Our target is a bacterial mRNA interferase, a type of enzyme that cuts messenger RNA. The site we are looking at combines several beta strands, the loops around them and a short helical stretch.

Here is the target sequence: MVILQGDIYWLHLSEPKGSEPGYSHPVVIISNDSFNISNINTVSVVLLTSNQKWANIIGNVRLLKGEGNLPKSCIANITQITTINKSELGEKIGKLSNSKIEEIIAGINFYIKRRII

And here is our starting binder, an antibody Fv: VH: QVQLLESGGKLVKPGGSLRLSCAASGFIFGGSDFIWIRQAPGKGLEWISYIDYFTGLTIYADSLMGRFTISRDNAKNSLYLQMNSLRTEDTAVYYCAREPDDWREWFSDDGPFLHWGQGTLVTVSS VL: DIVMTQSPLSLPVTPGEPASISCRSSQSLLDSDDDNNLEWYLQKPGQSPQLLIYLGSNRFSGVPDRFSGSGSGTDFTLKISRVEAEDAGVYYCMQDLQFKLTFGGGTKVEIK

The two are predicted to dock like this:
Amino acid sequence: MVILQGDIYWLHLSEPKGSEPGYSHPVVIISNDSFNISNINTVSVVLLTSNQKWANIIGNVRLLKGEGNLPKSCIANITQITTINKSELGEKIGKLSNSKIEEIIAGINFYIKRRII
Amino acid sequence: QVQLLESGGKLVKPGGSLRLSCAASGFIFGGSDFIWIRQAPGKGLEWISYIDYFTGLTIYADSLMGRFTISRDNAKNSLYLQMNSLRTEDTAVYYCAREPDDWREWFSDDGPFLHWGQGTLVTVSS
Amino acid sequence: DIVMTQSPLSLPVTPGEPASISCRSSQSLLDSDDDNNLEWYLQKPGQSPQLLIYLGSNRFSGVPDRFSGSGSGTDFTLKISRVEAEDAGVYYCMQDLQFKLTFGGGTKVEIK
């Protein structure tokens, strides 16, 4: 399995137990491909939220239903960055366009860029 | 099903502190956002705080002036509200509530609406 | 902040007659999915708020069909086709478009 920047996956947040359902969330891969294709066991991701309240946070990126095969419109939430093991990724949903990847990276840069207050 | 039960409300003197608890069951606690809402006697409803499930982002009503802290303990399925420097105008019934889960159509029968607790009364009086 | 304005403040109603409550928001409550992020609650004395209507027009499970919600954007209406004694209480509209939830001032429905 090759994991590339801009790929969209289901991330498993909890395992099913007996009759209890599991819980998964869409994520987009943001780590660059030099690291993604290496022997490093992790990738960095941004959570895709269906909660429209996040749309107005500066730096967040709107994604439309059907973009990258997404089943519903959502927001790449640049405040919800995490590093995960590659083994935690579930089914691949699709892949974002280069322009959307660039928008997300710009939003992350805005979020982490040092500011003088 | 989804159950939220607040506790810890009691009579407290002005300037005092109090911690409210909200015990949760019937859903995956660590995947949900939570809020506190209060209602002074004979008054309307006022949102007071929010906590996100993933980043732990917290948001507070400006009227609280930094006196309250929302927190969560996912291992105990519990939400908390630490209230400091209490004033008589903080006298209210305090409700915890659960926000609709993210991507709920894929993982639960959860609806696009809040689930409310029963409320706990805080009285601030000398 | 999104300001929610309810009218009337008090609504005395004869049993069996219709009732109508208005809620107006200072900005549109439509989201990018074209859902109206407005809920209607009934609060009976000594109880927590009970959900009646979500997303502007959907009845919550177990709510009698005499309750209906309508409207879109900034103007919303809750109607009770035939008021019953058990419908007495304070009705609130609430917006859930933003992190900070805001509520209407309430409408006290009294049975005459």
């Amino acid at each position: 399995m090759v994991i590339l920047q801009g790929d969209i996956y289901w991330l498993h947040l909890s395992e099913p137990k007996g009759s209890e359902p599991g819980y998964s969330h869409p994520v987009v891969i943001i780590s660059n491909d030099s690291f993604n294709i290496s022997n490093i066991n992790t990738v960095s991701v941004v959570l895709l939220t269906s909660n429209q309240k996040w749309a107005n946070i500066i730096g967040n990126v709107r994604l439309l239903k059907g973009e990258g095969n997404l089943p519903k419109s959502c927001i790449a939430n640049i405040t919800q960055i995490t590093t995960i093991n590659k083994s935690e990724l579930g089914e691949k949903i699709g892949k974002l366009s280069n322009s959307k990847i660039e928008e997300i990276i710009a939003g992350i840069n805005f979020y982490i860029k040092r500011r003088i207050i | 099903q989804v159950q939220l039960l607040e506790s810890g409300g009691k009579l407290v003197k002005p300037g005092g502190s109090l911690r409210l608890s909200c015990a949760a069951s019937g859903f995956i606690f660590g995947g949900s956002d939570f809020i506190w809402i209060r209602q002074a006697p004979g008054k309307g409803l006022e949102w007071i705080s929010y906590i996100d499930y993933f980043t732990g982002l917290t948001i507070y009503a400006d009227s609280l002036m930094g006196r309250f802290t929302i927190s969560r303990d996912n291992a105990k399925n519990s939400l908390y509200l630490q209230m400091n420097s209490l004033r008589t105008e903080d006298t209210a019934v305090y409700y915890c509530a659960r926000e609709p889960d993210d991507w709920r159509e894929w993982f639960s029968d959860d609806g696009p609406f809040l689930h409310w607790g029963q409320g706990t009364l805080v009285t601030v009086s000398s | 902040d999104i300001v929610m304005t309810q009218s009337p403040l008090s609504l005395p109603v004869t049993p069996g007659e219709p009732a109508s409550i208005s809620c107006r928001s200072s900005q549109s409550l439509l989201d990018s999915d074209d859902d109206n992020n407005l809920e209607w609650y009934l609060q009976k004395p000594g109880q927590s708020p009970q959900l009646l209507i979500y997303l502007g027009s959907n009845r919550f499970s177990g709510v009698p069909d005499r309750f209906s919600g309508s409207g879109s954007g900034t103007d919303f209406t809750l109607k009770i086709s035939r008021v019953e004694a058990e419908d007495a209480g304070v009705y609130y509209c609430m917006q859930d478009l933003q992190f900070k939830l805001t509520f209407g001032g309430g409408t006290k429905v009294e049975i005459k």

Heavy-chain residues carry the prefix H: and light-chain residues L:, while target residues have none. Numbering runs sequentially along each chain and follows no antibody scheme. The site's strands supply residues such as Trp10, Tyr23 to Pro26 and Leu47 to Thr49. Its loops bring Ser50, Pro71 to Ser73 and Gln80, and the helix holds Gln52, Lys53 and Trp54.

Every structure and effect you will hear about comes from computational prediction of the interface, and none is measured. We compare each variant with the parent, meaning the best design so far.

We begin in CDR-H3 with H:tryptophan 103 to phenylalanine, and relative to the parent, predicted binding deteriorates sharply. The tryptophan nestles among His25, Pro26, Leu48, Thr49, Ser50, Pro71, Lys72 and Cys74, and donates a hydrogen bond to the Leu48 backbone. Phenylalanine keeps only Pro26, Lys72 and Cys74. Its smaller ring probably underfills the space, and it has no ring NH to make that bond.

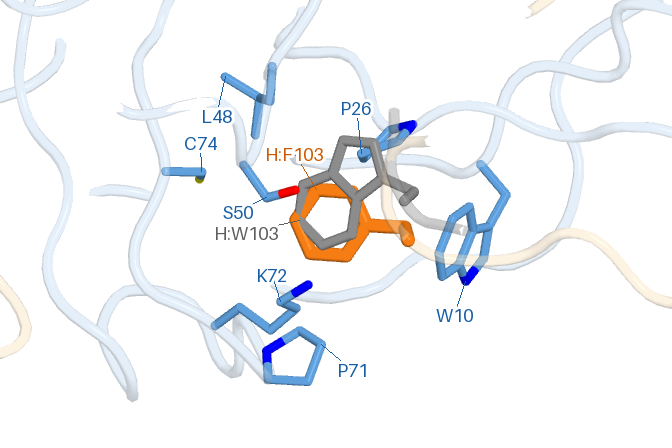
H:tryptophan 103 to phenylalanine near Pro26, Leu48, Lys72 and Cys74, with the old side chain gray, the new one orange and target residues blue. The close-ups each come from a single predicted structure, whose polar contacts are dashed; a bond that most other predictions lack is treated as absent in the text.

In terms of predicted binding, H:phenylalanine 54 to tyrosine, in CDR-H2, leaves the binder on par with the parent. The ring still rests against Leu47 and Gln80, and it trades Thr82 for Leu13. Either aromatic seems to suit this partly hydrophobic patch, and the added hydroxyl finds no hydrogen-bond partner on the target. We keep the parent.

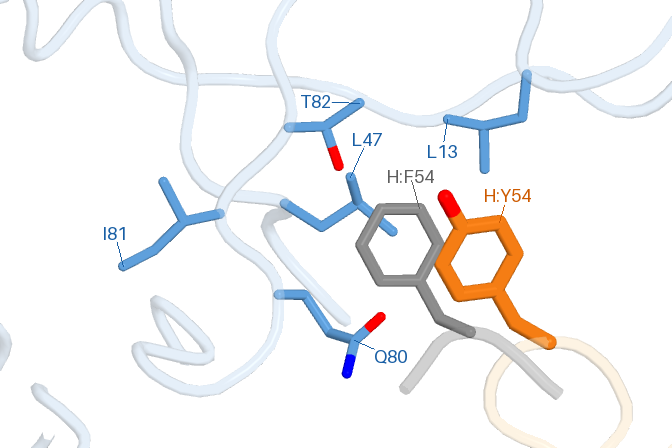
H:phenylalanine 54 to tyrosine, with Leu13, Leu47, Gln80 and Thr82.

Introduced into the same loop, H:tyrosine 50 to tryptophan is a neutral change for modelled binding. The tyrosine only grazes the target's Trp54, whereas the larger ring settles against it. That extra aromatic contact apparently adds too little to matter, so the tyrosine stays.

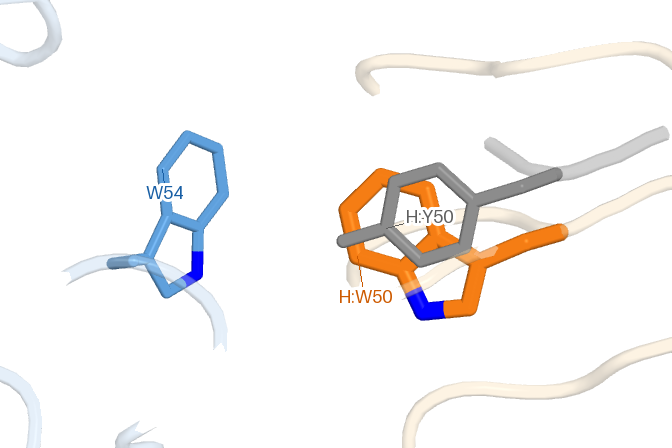
H:tyrosine 50 to tryptophan, beside the target's Trp54.

For H:tyrosine 53 to isoleucine, also in CDR-H2, the model expects binding to fall steeply. The tyrosine hydrogen-bonds to His25. With isoleucine, the complex cannot be placed reliably, so we have no new contacts to read. The lost bond need not be the cause, since a side chain that branches so close to the backbone may simply fit this loop badly.

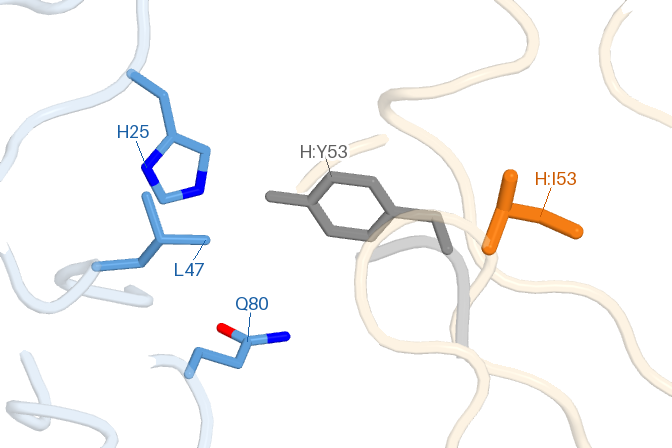
H:tyrosine 53 to isoleucine, with His25, Leu47 and Gln80.

Back in CDR-H3, we take H:aspartate 102 to tryptophan, and predicted binding deteriorates badly. The aspartate lies against His25 and Thr49 and hydrogen-bonds to Thr49 and to both the side chain and backbone of Ser50. Tryptophan merely brushes Ser50 and Lys72. The bonds from H:Tyr53 to His25 and from H:Trp103 to Leu48 disappear too, suggesting that bulk in this tight polar spot unsettles its neighbours.

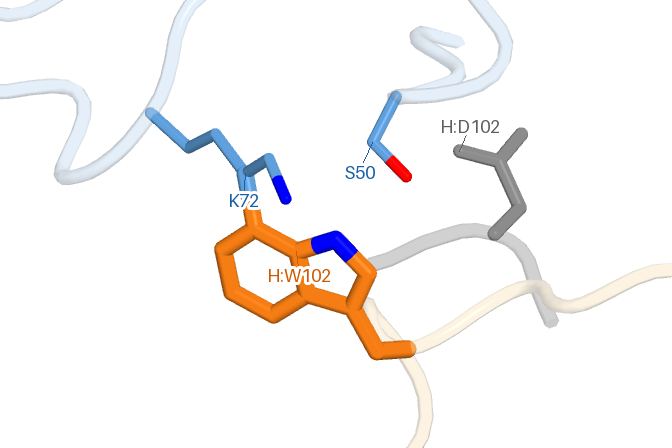
H:aspartate 102 to tryptophan near Ser50 and Lys72, with the old binder laid onto the new pose.

As far as binding the target goes, L:phenylalanine 60 to alanine, in CDR-L2, is predicted to make the binder inferior to the parent. Neither side chain has a lasting contact with the target, yet the salt bridge from L:Asp96 to Lys53 is lost. The effect may be indirect, but the contacts do not really explain it.

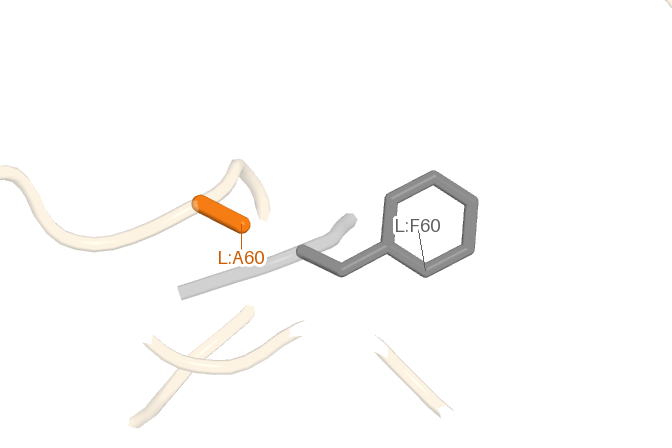
L:phenylalanine 60 to alanine, with no target residue close enough to show.

Introduced into CDR-H3, H:phenylalanine 107 to glycine is a setback for computed binding. The ring covers Trp10, Tyr23 and Ser24, and glycine has nothing to put in its place. A few contacts form elsewhere, but H:Glu105 loses its salt bridge with Lys72 and H:Trp103 its backbone bond to Ser50. The ring plausibly both covers an aromatic patch and steadies the loop.

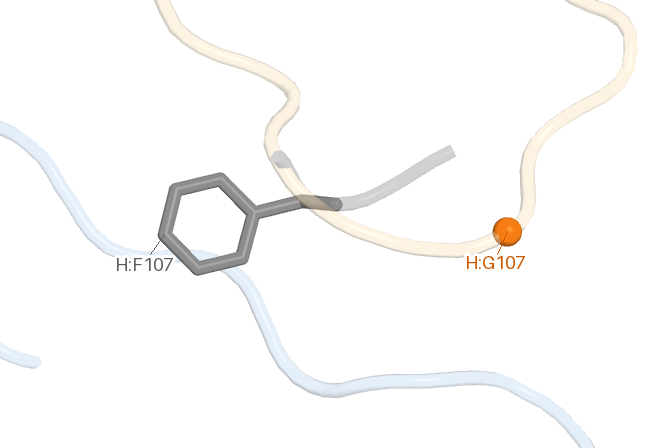
H:phenylalanine 107 to glycine, with the old binder laid onto the new pose and no target residue near enough to draw.

For H:aspartate 52 to leucine, in CDR-H2, the model expects a large drop in binding. The aspartate sits against Trp54 and hydrogen-bonds to Gln80, while the leucine variant yields no trustworthy arrangement of the complex. We can only infer that this position prefers a compact, charged side chain.

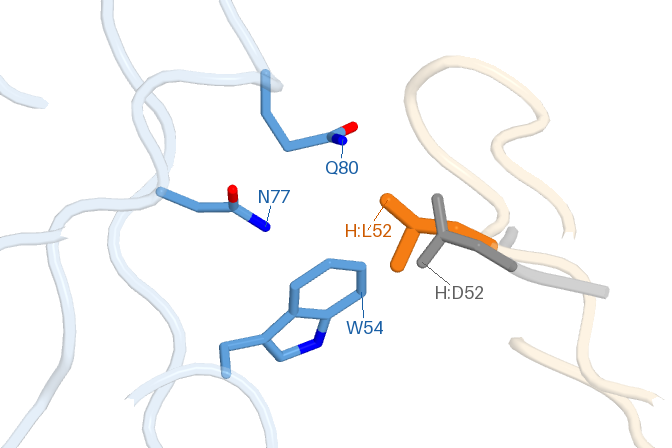
H:aspartate 52 to leucine, with Trp54, Asn77 and Gln80.

We return to CDR-H3 with H:tryptophan 103 to tyrosine, and predicted binding deteriorates severely against the parent. The binder shifts, and the tyrosine lies against Tyr23, giving up all the tryptophan's contacts, including the bond to Leu48. Far away, the light chain loses its links to Arg62 and Lys53. Taken with the phenylalanine variant, this suggests that aromaticity is not enough and that the pocket suits the indole's particular shape and NH.

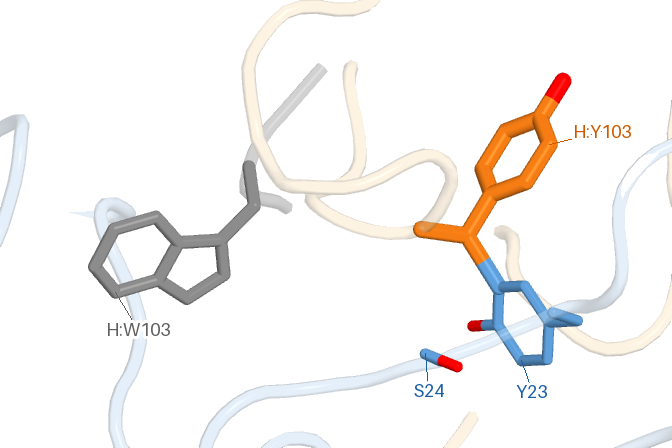
H:tryptophan 103 to tyrosine near Tyr23 and Ser24, with the old binder laid onto the new pose.

In terms of expected binding, L:leucine 101 to isoleucine, in CDR-L3, puts the binder level with the parent. Leucine only skims Lys53, and isoleucine makes no consistent contact with the target. There seems to be little at stake in this swap of similar side chains, and we keep the leucine.

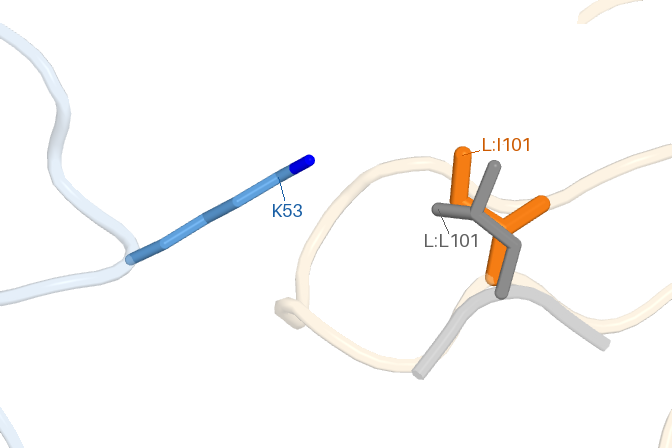
L:leucine 101 to isoleucine, near Lys53.

Introduced into that same loop, L:aspartate 96 to asparagine is an improvement for predicted binding. The salt bridge with Lys53 becomes a neutral hydrogen bond, and L:Ser32 loses its bond to Arg62. Those contacts alone would not suggest a gain. One possibility is that, with H:Glu99 already pairing with Lys53, a second carboxylate costs more to strip of water than it repays. This variant becomes the parent.

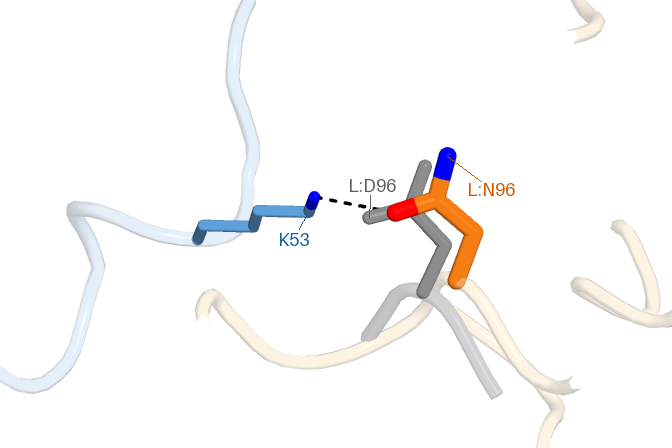
L:aspartate 96 to asparagine, beside Lys53.

For H:glycine 31 to phenylalanine, in CDR-H1, the model expects binding to hold. Glycine hardly reaches Tyr23, while the new ring lies against Leu13, Ser14 and Tyr23. At the same time, H:Tyr53 stops resting against His25, so the gain and the loss may cancel. We do not carry this mutation forward.

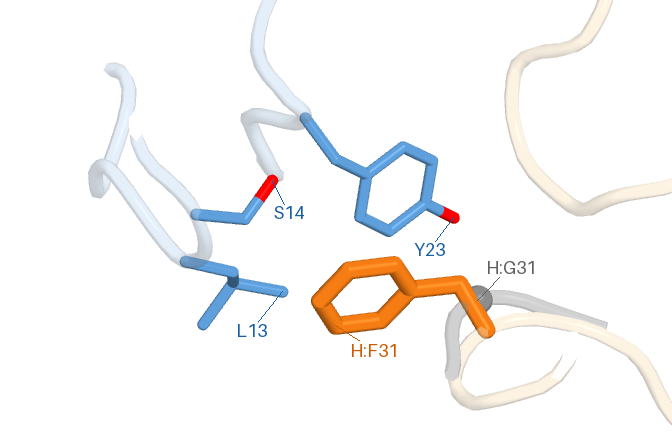
H:glycine 31 to phenylalanine, with Leu13, Ser14 and Tyr23.

Now we take H:aspartate 52 to glutamine, in CDR-H2, and relative to the parent, modelled binding deteriorates greatly. In this parent the aspartate has only light contact with Trp54 and Gln80. Glutamine leans on Trp54 and hydrogen-bonds to Gln80, and L:Ser32 regains Arg62, so the contacts do not account for the result. Leucine and glutamine are both larger and uncharged, which hints that aspartate's size or charge matters, perhaps in shaping the loop.

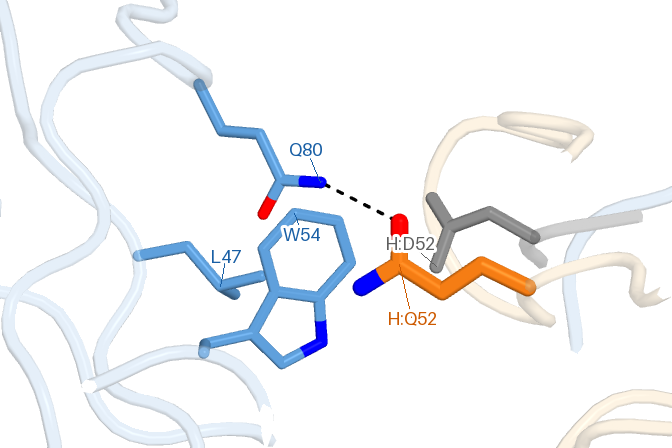
H:aspartate 52 to glutamine, with Leu47, Trp54 and Gln80.

When it comes to binding the target, L:leucine 97 to aspartate, in CDR-L3, is predicted to leave us on par with the parent. Both side chains stay at the fringe of Lys53, and the new carboxylate forms no salt bridge. An acid that is merely near a lysine appears to earn nothing, so the parent stands.

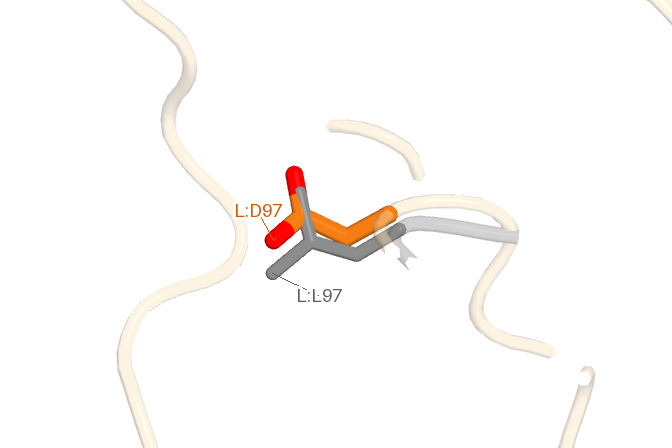
L:leucine 97 to aspartate, with no target residue within drawing range.

Introduced into CDR-H3, H:phenylalanine 107 to leucine is a step back for predicted binding. Leucine gives up Trp10, Tyr23 and Ser24 for a glancing touch on Pro21, and neighbouring H:Trp106 comes away from Pro71 and Lys72. Together with the glycine variant, this suggests that the patch wants a broad, flat ring, and that being hydrophobic is not sufficient.

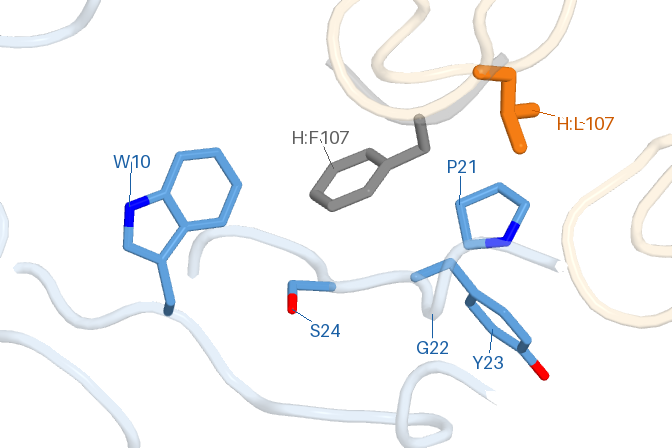
H:phenylalanine 107 to leucine, with Trp10, Pro21, Tyr23 and Ser24.

For H:tyrosine 53 to lysine, in CDR-H2, the model expects binding to stay about where it is. Tyrosine both rests against His25 and hydrogen-bonds to it, whereas lysine scarcely meets it. Meanwhile H:Asp52 settles against Trp54, and the light chain gains hydrogen bonds to Gln52. So the bond to His25 looks dispensable, and isoleucine's trouble more likely lies in its branched shape. We stay with tyrosine.

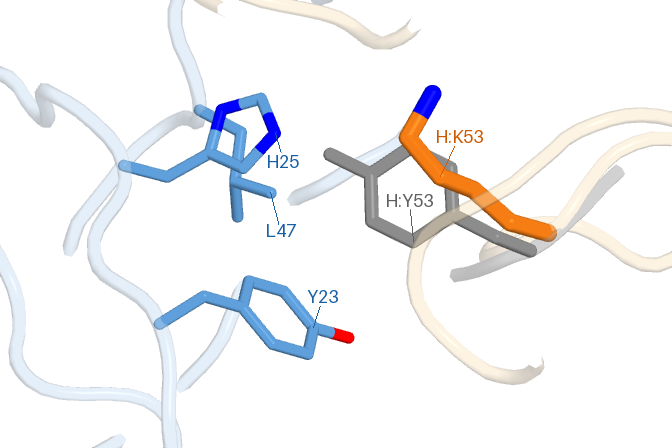
H:tyrosine 53 to lysine, with Tyr23, His25 and Leu47.

Two positions along, we take H:threonine 55 to leucine, and relative to the parent, predicted binding improves. Both side chains lie against Gln80, so the visible differences are around them. H:Phe54 picks up Leu11 and Thr82. His25 loses hydrogen bonds from H:Tyr53 and the H:Asp102 side chain, but gains one from the H:Asp102 backbone. The larger, nonpolar leucine may help seat its aromatic neighbour against the strands. We carry this mutation forward.

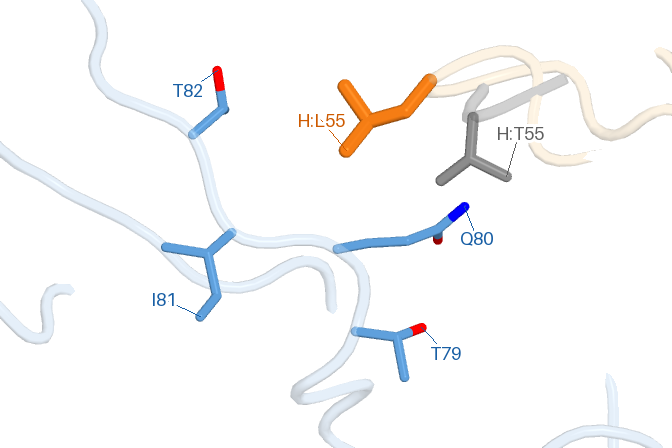
H:threonine 55 to leucine, with Thr79, Gln80, Ile81 and Thr82.

That gives us our best design, which combines L:aspartate 96 to asparagine with H:threonine 55 to leucine. Its interface is modelled with confidence, and its predicted binding is far better than that of the starting antibody.

Here is its sequence: VH: QVQLLESGGKLVKPGGSLRLSCAASGFIFGGSDFIWIRQAPGKGLEWISYIDYFLGLTIYADSLMGRFTISRDNAKNSLYLQMNSLRTEDTAVYYCAREPDDWREWFSDDGPFLHWGQGTLVTVSS VL: DIVMTQSPLSLPVTPGEPASISCRSSQSLLDSDDDNNLEWYLQKPGQSPQLLIYLGSNRFSGVPDRFSGSGSGTDFTLKISRVEAEDAGVYYCMQNLQFKLTFGGGTKVEIK

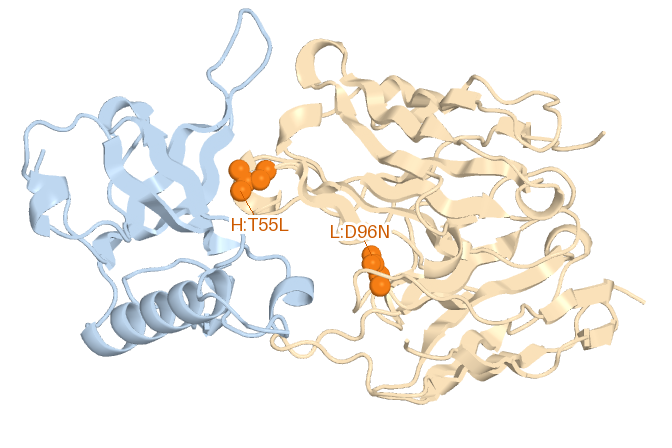
The whole final complex, with the target pale blue, the binder pale orange and the side chains that differ from the start as orange spheres.

So what does this target want from a binder? The predictions favor an interface built around CDR-H3. That means tryptophan at H:103, filling the pocket by Pro26 and Cys74 and bonding to the Leu48 backbone. It also means a small hydrogen-bond acceptor like H:Asp102 at Thr49 and Ser50, and an aromatic ring at H:107 over Trp10 and Tyr23.

In CDR-H2 they favor aspartate at H:52, phenylalanine or tyrosine at H:54, and a nonpolar leucine at H:55 against Gln80, with either tyrosine or lysine accepted at H:53. At Lys53, where H:Glu99 supplies a salt bridge, they prefer a neutral amide at L:96 to a second acid.

The predictions argue against smaller rings at H:103, bulk at H:102, losing the ring at H:107, larger neutral residues at H:52 and isoleucine at H:53. They also caution against trimming L:Phe60, even though it lies away from the target. And adding large rings at H:31 or H:50 makes new contacts without any clear gain in predicted binding.